# Designing a minibinder for a bacterial nucleoside phosphorylase domain-containing protein

Our target is a bacterial nucleoside phosphorylase domain-containing protein.

Target sequence: MISANAEWGPVRRFFPQAPVAKSPFGEFFSARVGAHAPLFVHGGWGKIDAAASAQYVIDRWAPRLLLNLGTCGGMQGAVERDQIVLAERTVVYDIVELMGDAEEAISDYTTRIDLGWLGSKHPGPVVRSTLVSADRDLAVADIARLRAKYGAVAADWESGAIARVAARNGQKVLILRAVSDLVGSGGGEAYGQPGFFERRSEEIMQGLLRSLPLWLDHCVGRLS

Starting binder: MPVTDEQKELVFRAAAQDIFIPPPPLTDAEIDEALELADQLEAEGYTEQVEELRAFIEERRARR

In silico complex, binder last:
Amino acid sequence: MISANAEWGPVRRFFPQAPVAKSPFGEFFSARVGAHAPLFVHGGWGKIDAAASAQYVIDRWAPRLLLNLGTCGGMQGAVERDQIVLAERTVVYDIVELMGDAEEAISDYTTRIDLGWLGSKHPGPVVRSTLVSADRDLAVADIARLRAKYGAVAADWESGAIARVAARNGQKVLILRAVSDLVGSGGGEAYGQPGFFERRSEEIMQGLLRSLPLWLDHCVGRLS
Amino acid sequence: MPVTDEQKELVFRAAAQDIFIPPPPLTDAEIDEALELADQLEAEGYTEQVEELRAFIEERRARR
């Protein structure tokens, strides 16, 4: 599953003449990736569309593995540009409960991803850590709190929704998000630069797609 | 007439191998239809991409 338009465009350019079909959430198609023909699905951006499209994919195709490829905003000092975060845990940090227990509300949507089946050897270098998700860009003011409280290293808009839906369905999920930009005391690298994010997303998605044959071989070999 | 989105999905499912939790079993008739649809997609200009999917469909048939 690929969420953002800036992430999906590169996938379509990587397979430029693939016949595409449409779902309620976006385009989908199969293409050869090494020894496999995975289904590529555009799920939409933000938690609402990502949750809905994840459930749609599970119900329609019952995949052995739900794989999320995309970008994330790295927390300066925790990760570097181009590092791939393999999510072990997701936190939805934009939940605000004022009338009840605020910590319980966030805990209810915090997901531990079972990676025991995957093993400890990976096809390439990854940072196994926590991603945080919100329907907003990562703010510099939140970094110290998110790092201290959750051990978070990066943020996105969708992984917390995708992981939560997968967990509620007993669906095996793998989330690989590469750091497109760093957010720190100098602000965000992508702030006020529209072409920066599109260029970084192109570079990142091409890298993920080039490594995907090795990831699929490893994952299929581990899934019995 | 162009191949519809529902017909393209049949080709994608027929080419799918160990990626899905036991995909709904396709009948011999559905696999034959997917191969005919792959021929039509090639005639519509998707030749290189569809050739690869056809190879997966044929491999799946041969294992049955």
């Amino acid at each position: 599953m690929i969420s953002a338009n800036a992430e999906w465009g590169p996938v379509r350019r990587f397979f430029p003449q693939a016949p595409v079909a449409k779902s309620p959430f976006g385009e989908f198609f199969s293409a050869r990736v090494g020894a496999h023909a995975p289904l590529f699905v555009h799920g939409g951006w933000g938690k609402i569309d990502a949750a809905a499209s994840a459930q749609y994919v599970i119900d329609r195709w019952a995949p052995r593995l739900l794989l999320n490829l995309g970008t994330c905003g790295g927390m300066q000092g925790a990760v570097e540009r181009d590092q791939i975060v393999l999510a072990e845990r997701t936190v939805v940090y934009d939940i605000v409960e004022l009338m009840g227990d605020a910590e319980e509300a966030i805990s209810d949507y915090t997901t531990r991803i079972d990676l025991g089946w995957l093993g400890s050897k990976h096809p390439g270098p990854v940072v196994r850590s926590t991603l945080v998700s919100a329907d907003r860009d990562l703010a510099v003011a939140d970094i110290a709190r998110l790092r201290a409280k959750y051990g978070a290293v990066a943020a996105d808009w969708e992984s917390g929704a995708i992981a939560r839906v997968a967990a509620r369905n007993g669906q095996k999920v793998l989330i690989l998000r590469a750091v497109s930009d760093l957010v720190g005391s100098g602000g965000g690298e992508a702030y006020g630069q529209p072409g920066f994010f599109e260029r970084r997303s192109e570079e990142i998605m091409q890298g993920l797609l080039r490594s995907l044959p090795l990831w699929l071989d490893h994952c299929v070999g581990r899934l019995s | 007439m162009p191949v519809t989105d529902e017909q393209k999905e049949l080709v994608f499912r027929a080419a799918a191998q160990d990626i899905f939790i036991p995909p709904p079993p396709l009948t011999d008739a559905e696999i034959d239809e997917a191969l005919e649809l792959a021929d039509q997609l090639e005639a519509e200009g998707y030749t290189e991409q569809v050739e690869e999917l056809r190879a997966f469909i044929e491999e799946r048939r041969a294992r049955r």

Every structure and binding outcome we discuss is computed rather than measured.

## 1. D28S

After D28S, the binder likely binds tighter. This position, in the binder's second helix, makes no lasting target contact as aspartate or serine. Removing a negative charge may help indirectly, but the contacts don't explain the gain. This variant becomes our incumbent, the best design so far, on which we build.

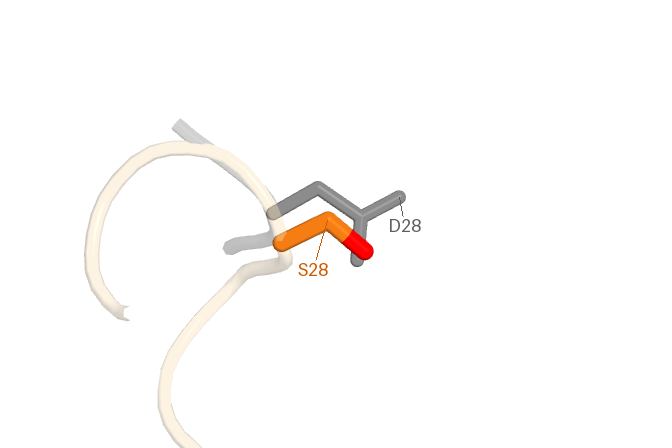
D28S, with no target residue near enough to draw; in close-ups, old side chains are gray, new ones orange and target residues blue. Dashes in these pictures mark polar contacts in a single prediction; the description keeps to bonds found in a majority of the models.

## 2. F20I

With F20I, the binder is expected to bind far less tightly. In the incumbent, this loop phenylalanine rests against target H36 and V220 and shares a backbone hydrogen bond with R64. The variant cannot be placed reliably on the target. Isoleucine is hydrophobic too, but shorter and branched near the backbone, so it may be a poor stand-in for a flat ring. We keep F20.

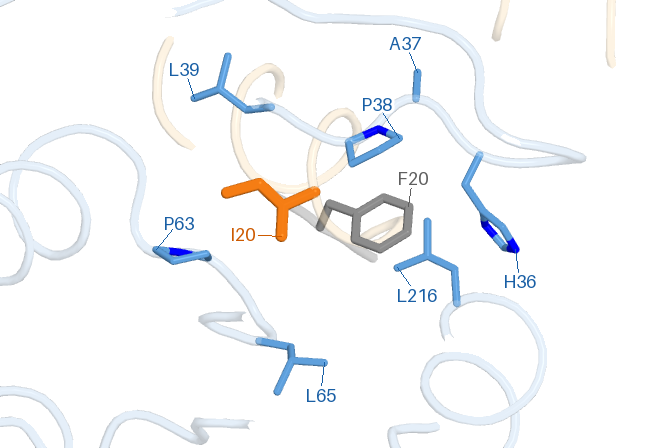
F20I, with target residues including H36, P38, L39 and P63.

## 3. E9D, P24N and E52P

Versus the incumbent, the variant with E9D, P24N and E52P is probably a much stronger binder. In the first helix, the shorter D9 keeps the salt bridge to target R60, the hydrogen bond to W61 and the packing against F28 and W61. Binder loop position 24 has no stable contact before or after.

In the third helix, P52 gives up a salt bridge to target R32 but still leans against it. Nearby, binder Q49 gains contact with target F15 and a hydrogen bond to the P16 backbone. Perhaps that helix settles differently, though we can't credit any single substitution. All three go into the new incumbent.

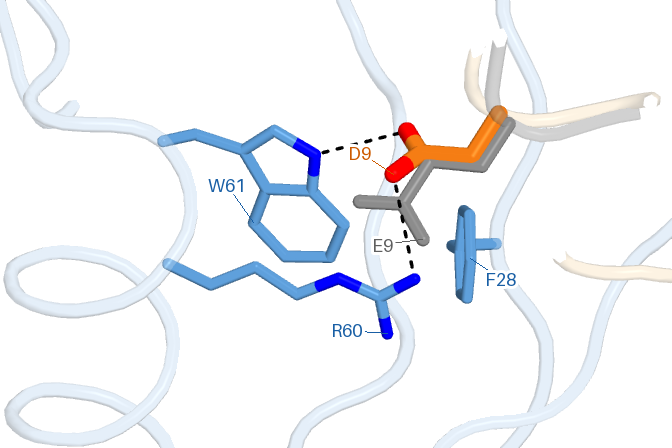
E9D, with target F28, R60 and W61.

## 4. Y46M, E48L and P52Y

The interaction made by the Y46M, E48L, P52Y variant is predicted to lose a great deal of strength against the incumbent. All three sit in the binder's third helix. Beforehand, Y46 lies against target A18 and P19, E48 grazes P16 and Q17, and P52 meets R32. Afterward, no dependable binding arrangement emerges. Losing a ring over target P19 or adding bulk beside R32 could be responsible; we can't separate them. The incumbent stays.

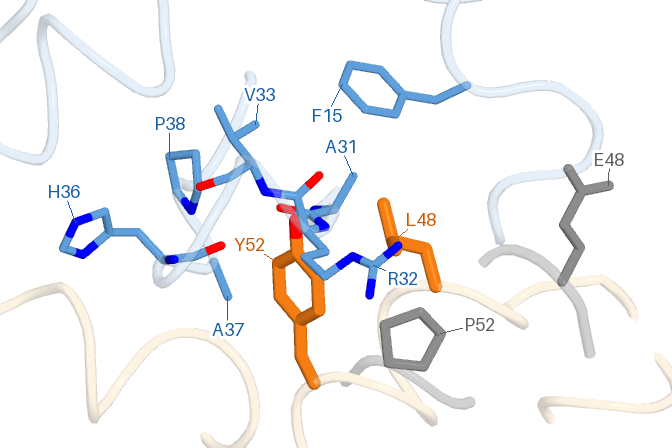
P52Y and E48L, overlaid on the earlier design's pose, with target residues including F15, A31 and R32.

## 5. D18G, F20I and I21K

Together, D18G, F20I and I21K are thought to leave this binder far less able to bind the target. Look at the incumbent's loop: D18 brushes target R64, F20 now sits against L39, W61 and P63, and I21 lies along R64 while hydrogen bonding to A62, backbone to backbone. The variant's position on the target is uncertain. F20I was damaging alone and may be enough to explain this. We keep none of them.

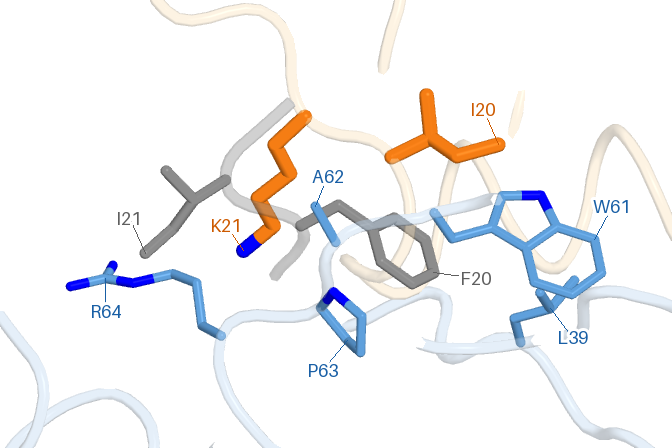
F20I and I21K, overlaid on the earlier design's pose, with target L39, W61, A62, P63 and R64.

## 6. D5W

For the D5W variant, predicted affinity falls sharply relative to the incumbent. D5, in the binder's first helix, touches target A21 and hydrogen bonds to the K22 backbone. With tryptophan, we get no trustworthy bound structure. A bulky indole probably can't reproduce that close polar contact with the target's strand, so D5 stays.

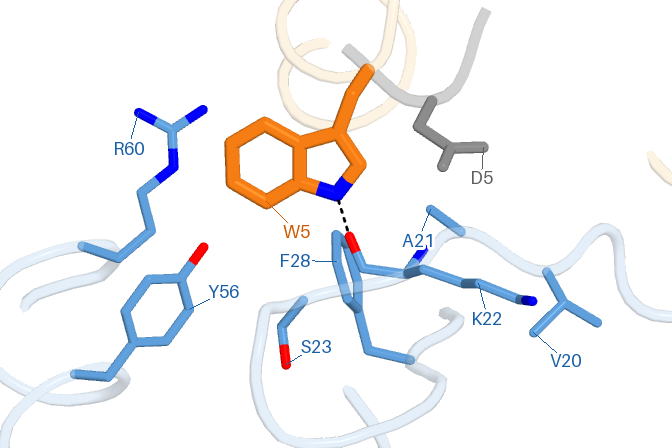
D5W, with target residues including V20, A21, K22 and F28.

## 7. I21Q

After I21Q, the binder likely binds about as before. Glutamine, like isoleucine, lies against target R64, and the loop keeps its backbone hydrogen bond to A62. That bond needs no particular side chain, which may be why a polar residue is tolerated. The incumbent is unchanged.

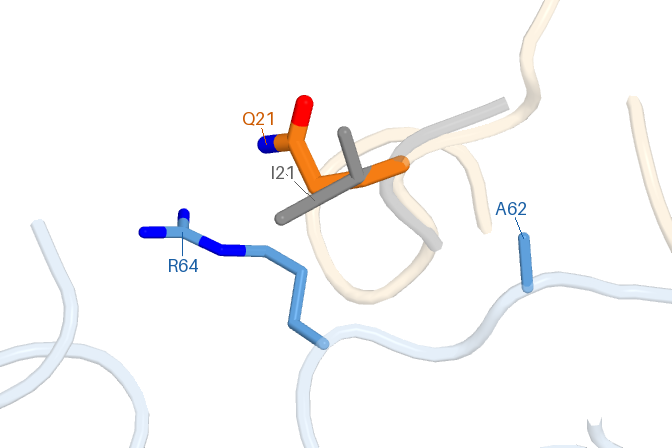
I21Q, with target A62 and R64.

## 8. I21K

With I21K, the binder is expected to bind about as tightly. The backbone bond to target A62 survives, and lysine packs against both A62 and R64. You might worry about a positive charge beside arginine, but lysine's flexible chain can presumably point it away. This also makes I21K an unlikely sole cause of the loss in variant 5. We stay with I21.

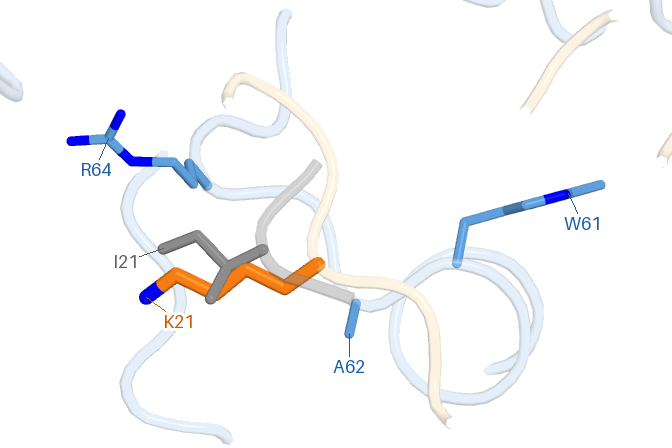
I21K, with target W61, A62 and R64.

## 9. I19L

Versus the incumbent, the I19L variant is probably the stronger binder. Both residues nestle against target H36 and P38 and make a backbone hydrogen bond with R64. What's new is that binder I21 also reaches target P63. Moving the side chain's branch away from the backbone may let the loop sit more snugly. This is our new incumbent.

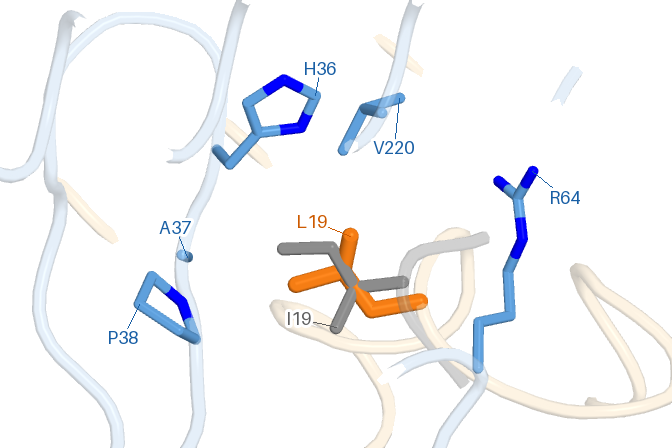
I19L, with target residues including H36, P38 and R64.

## 10. D18G, F20I and I21K alongside L19

With D18G, F20I and I21K added to the new incumbent, the modelled interaction loses much of its strength. Before the change, binder D18 hydrogen bonds to target H36 and, through its backbone, R64. F20 contacts L39 and W61, while I21 meets A62, P63 and R64. The variant again has no convincing placement. Glycine removes a hydrogen-bonding side chain and may loosen the loop, but F20I remains the main suspect. We discard the set.

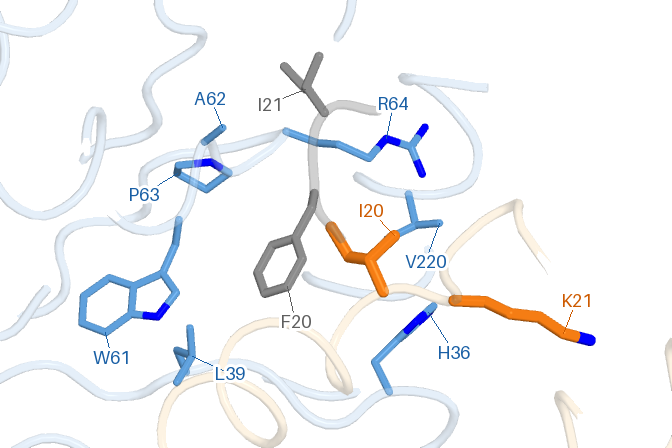
F20I and I21K, overlaid on the earlier design's pose, with target residues including L39, W61, P63 and R64.

## 11. F20I, Q49S and P52G

The F20I, Q49S, P52G variant is thought to be much less able to bind the target. Where F20 packed against target L39 and W61, I20 only skims W61, A62 and R64. Binder position 49 trades packing on target F15 and A18, and its bond to P16, for glancing contact with Q17 through P19. G52 lets go of target R32. Both the loop and the third helix seem to lose their hold, though F20I could account for much of it. The incumbent stands.

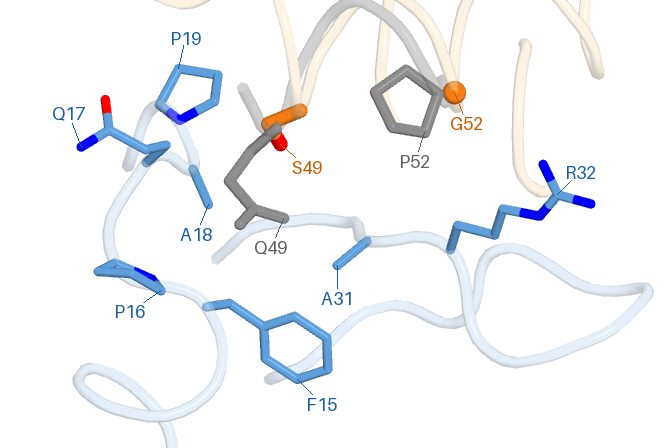
Q49S and P52G, with target F15 through P19, A31 and R32.

## 12. F12I

For the F12I variant, computed affinity drops steeply. From the binder's first helix, F12 spans target P19, F28, F29, S30 and L39, with a backbone hydrogen bond to S30. Isoleucine keeps much of that packing but loses P19 and the bond, and binder D9 slips off target F28. New contacts, binder A16 with target A37 and binder Y46 with target Q17, don't compensate. This largely hydrophobic patch appears to need the ring's breadth, so we retain F12.

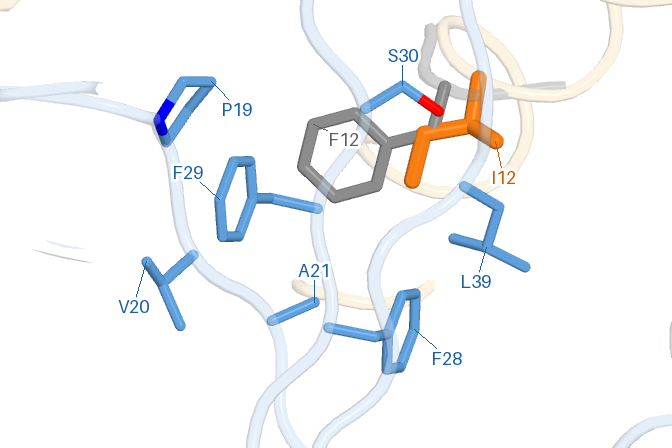
F12I, with target residues including P19, F28, F29, S30 and L39.

## 13. P25R

After P25R, the binder likely binds far more loosely. Neither residue at this loop position holds a contact with the target. Yet binder I21 loses target P63, and binder Q49 loses target F15. Binder R13 moves away from the like-charged target R60, with no net benefit. Proline may brace the binder's shape, although the contacts alone don't explain so large a loss. P25 stays.

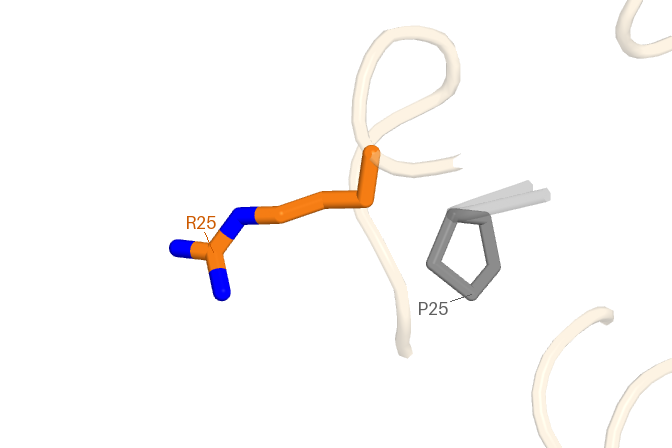
P25R, with no target residue near enough to draw.

## 14. Q49S

With Q49S alone, the binder is expected to bind about as tightly. Serine gives up target F15 but keeps A18, and hydrogen bonds to the backbone of Q17 instead of P16. Binder E6 also gains a salt bridge with target R60. These exchanges plausibly balance, suggesting that Q49S by itself wasn't the trouble in variant 11. We keep Q49.

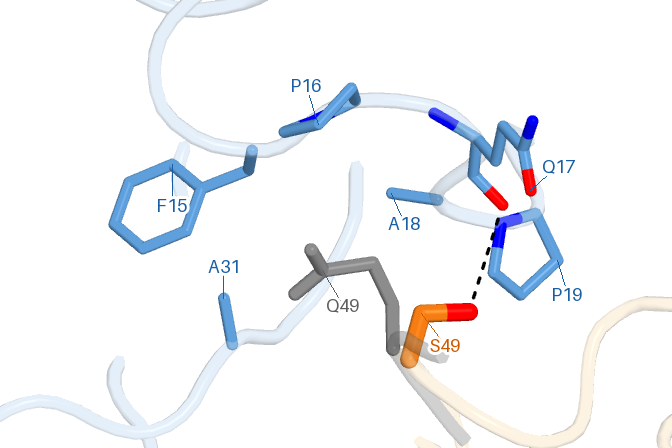
Q49S, with target F15 through P19 and A31.

## 15. D9H

Versus the incumbent, the D9H variant is probably the weaker binder. Histidine packs against target F28, R60 and W61 and hydrogen bonds to the latter two, but the salt bridge to R60 is gone. Binder R13 also draws away from target R60 and W61. Aspartate and glutamate both made that salt bridge, so negative charge seems to matter here. We keep D9.

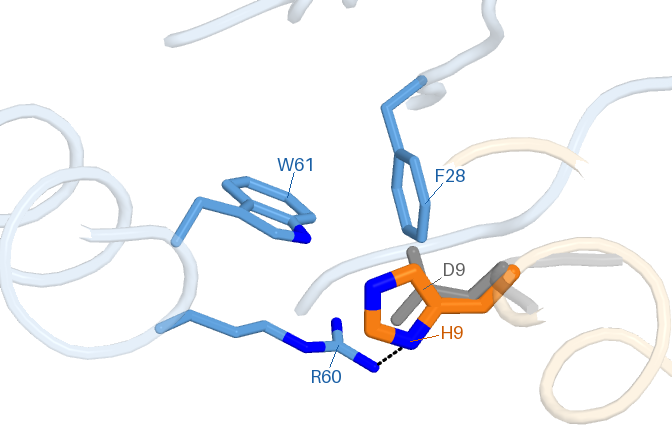
D9H, with target F28, R60 and W61.

## What this target wants

Our best design carries E9D, I19L, P24N, D28S and E52P, and is predicted to bind far better than the start, with a confidently modelled interface.

Final binder: MPVTDEQKDLVFRAAAQDLFIPPNPLTSAEIDEALELADQLEAEGYTEQVEPLRAFIEERRARR

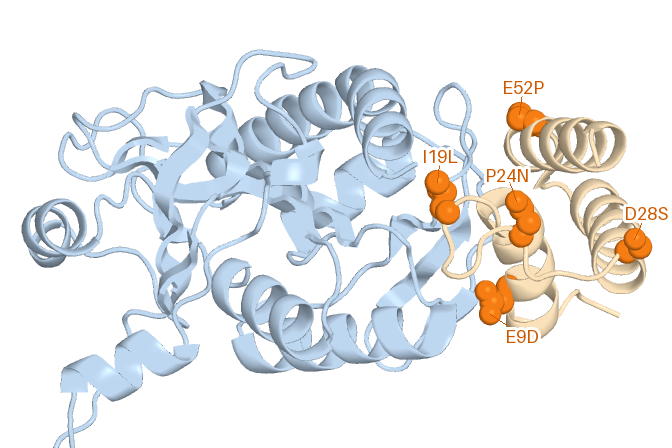
The final complex, with the target pale blue, the binder pale orange and side chains that differ from the start as orange spheres.

In the binder's first helix, the predictions favor an aromatic F12 across target P19, F28 and L39, an acid at position 9 facing R60 and W61, and a small polar D5 at the K22 backbone.

In the binder's loop, they favor L19 against target H36 and P38, an aromatic F20 against L39 and W61, and backbone hydrogen bonds to A62 and R64. Position 21 also accepts glutamine or lysine.

In the third helix, the favored design sets Y46 and V50 on target P19, P52 and F56 on R32, and L53 on S30 and A31, though none was tested alone. Binder position 49 takes glutamine or serine, either able to bond to the target's backbone.

The predictions argue against isoleucine in place of binder F12 or F20, tryptophan at position 5 and histidine at position 9. And watch the binder residues away from the interface: both P25 and S28 are favored without any steady contact with the target.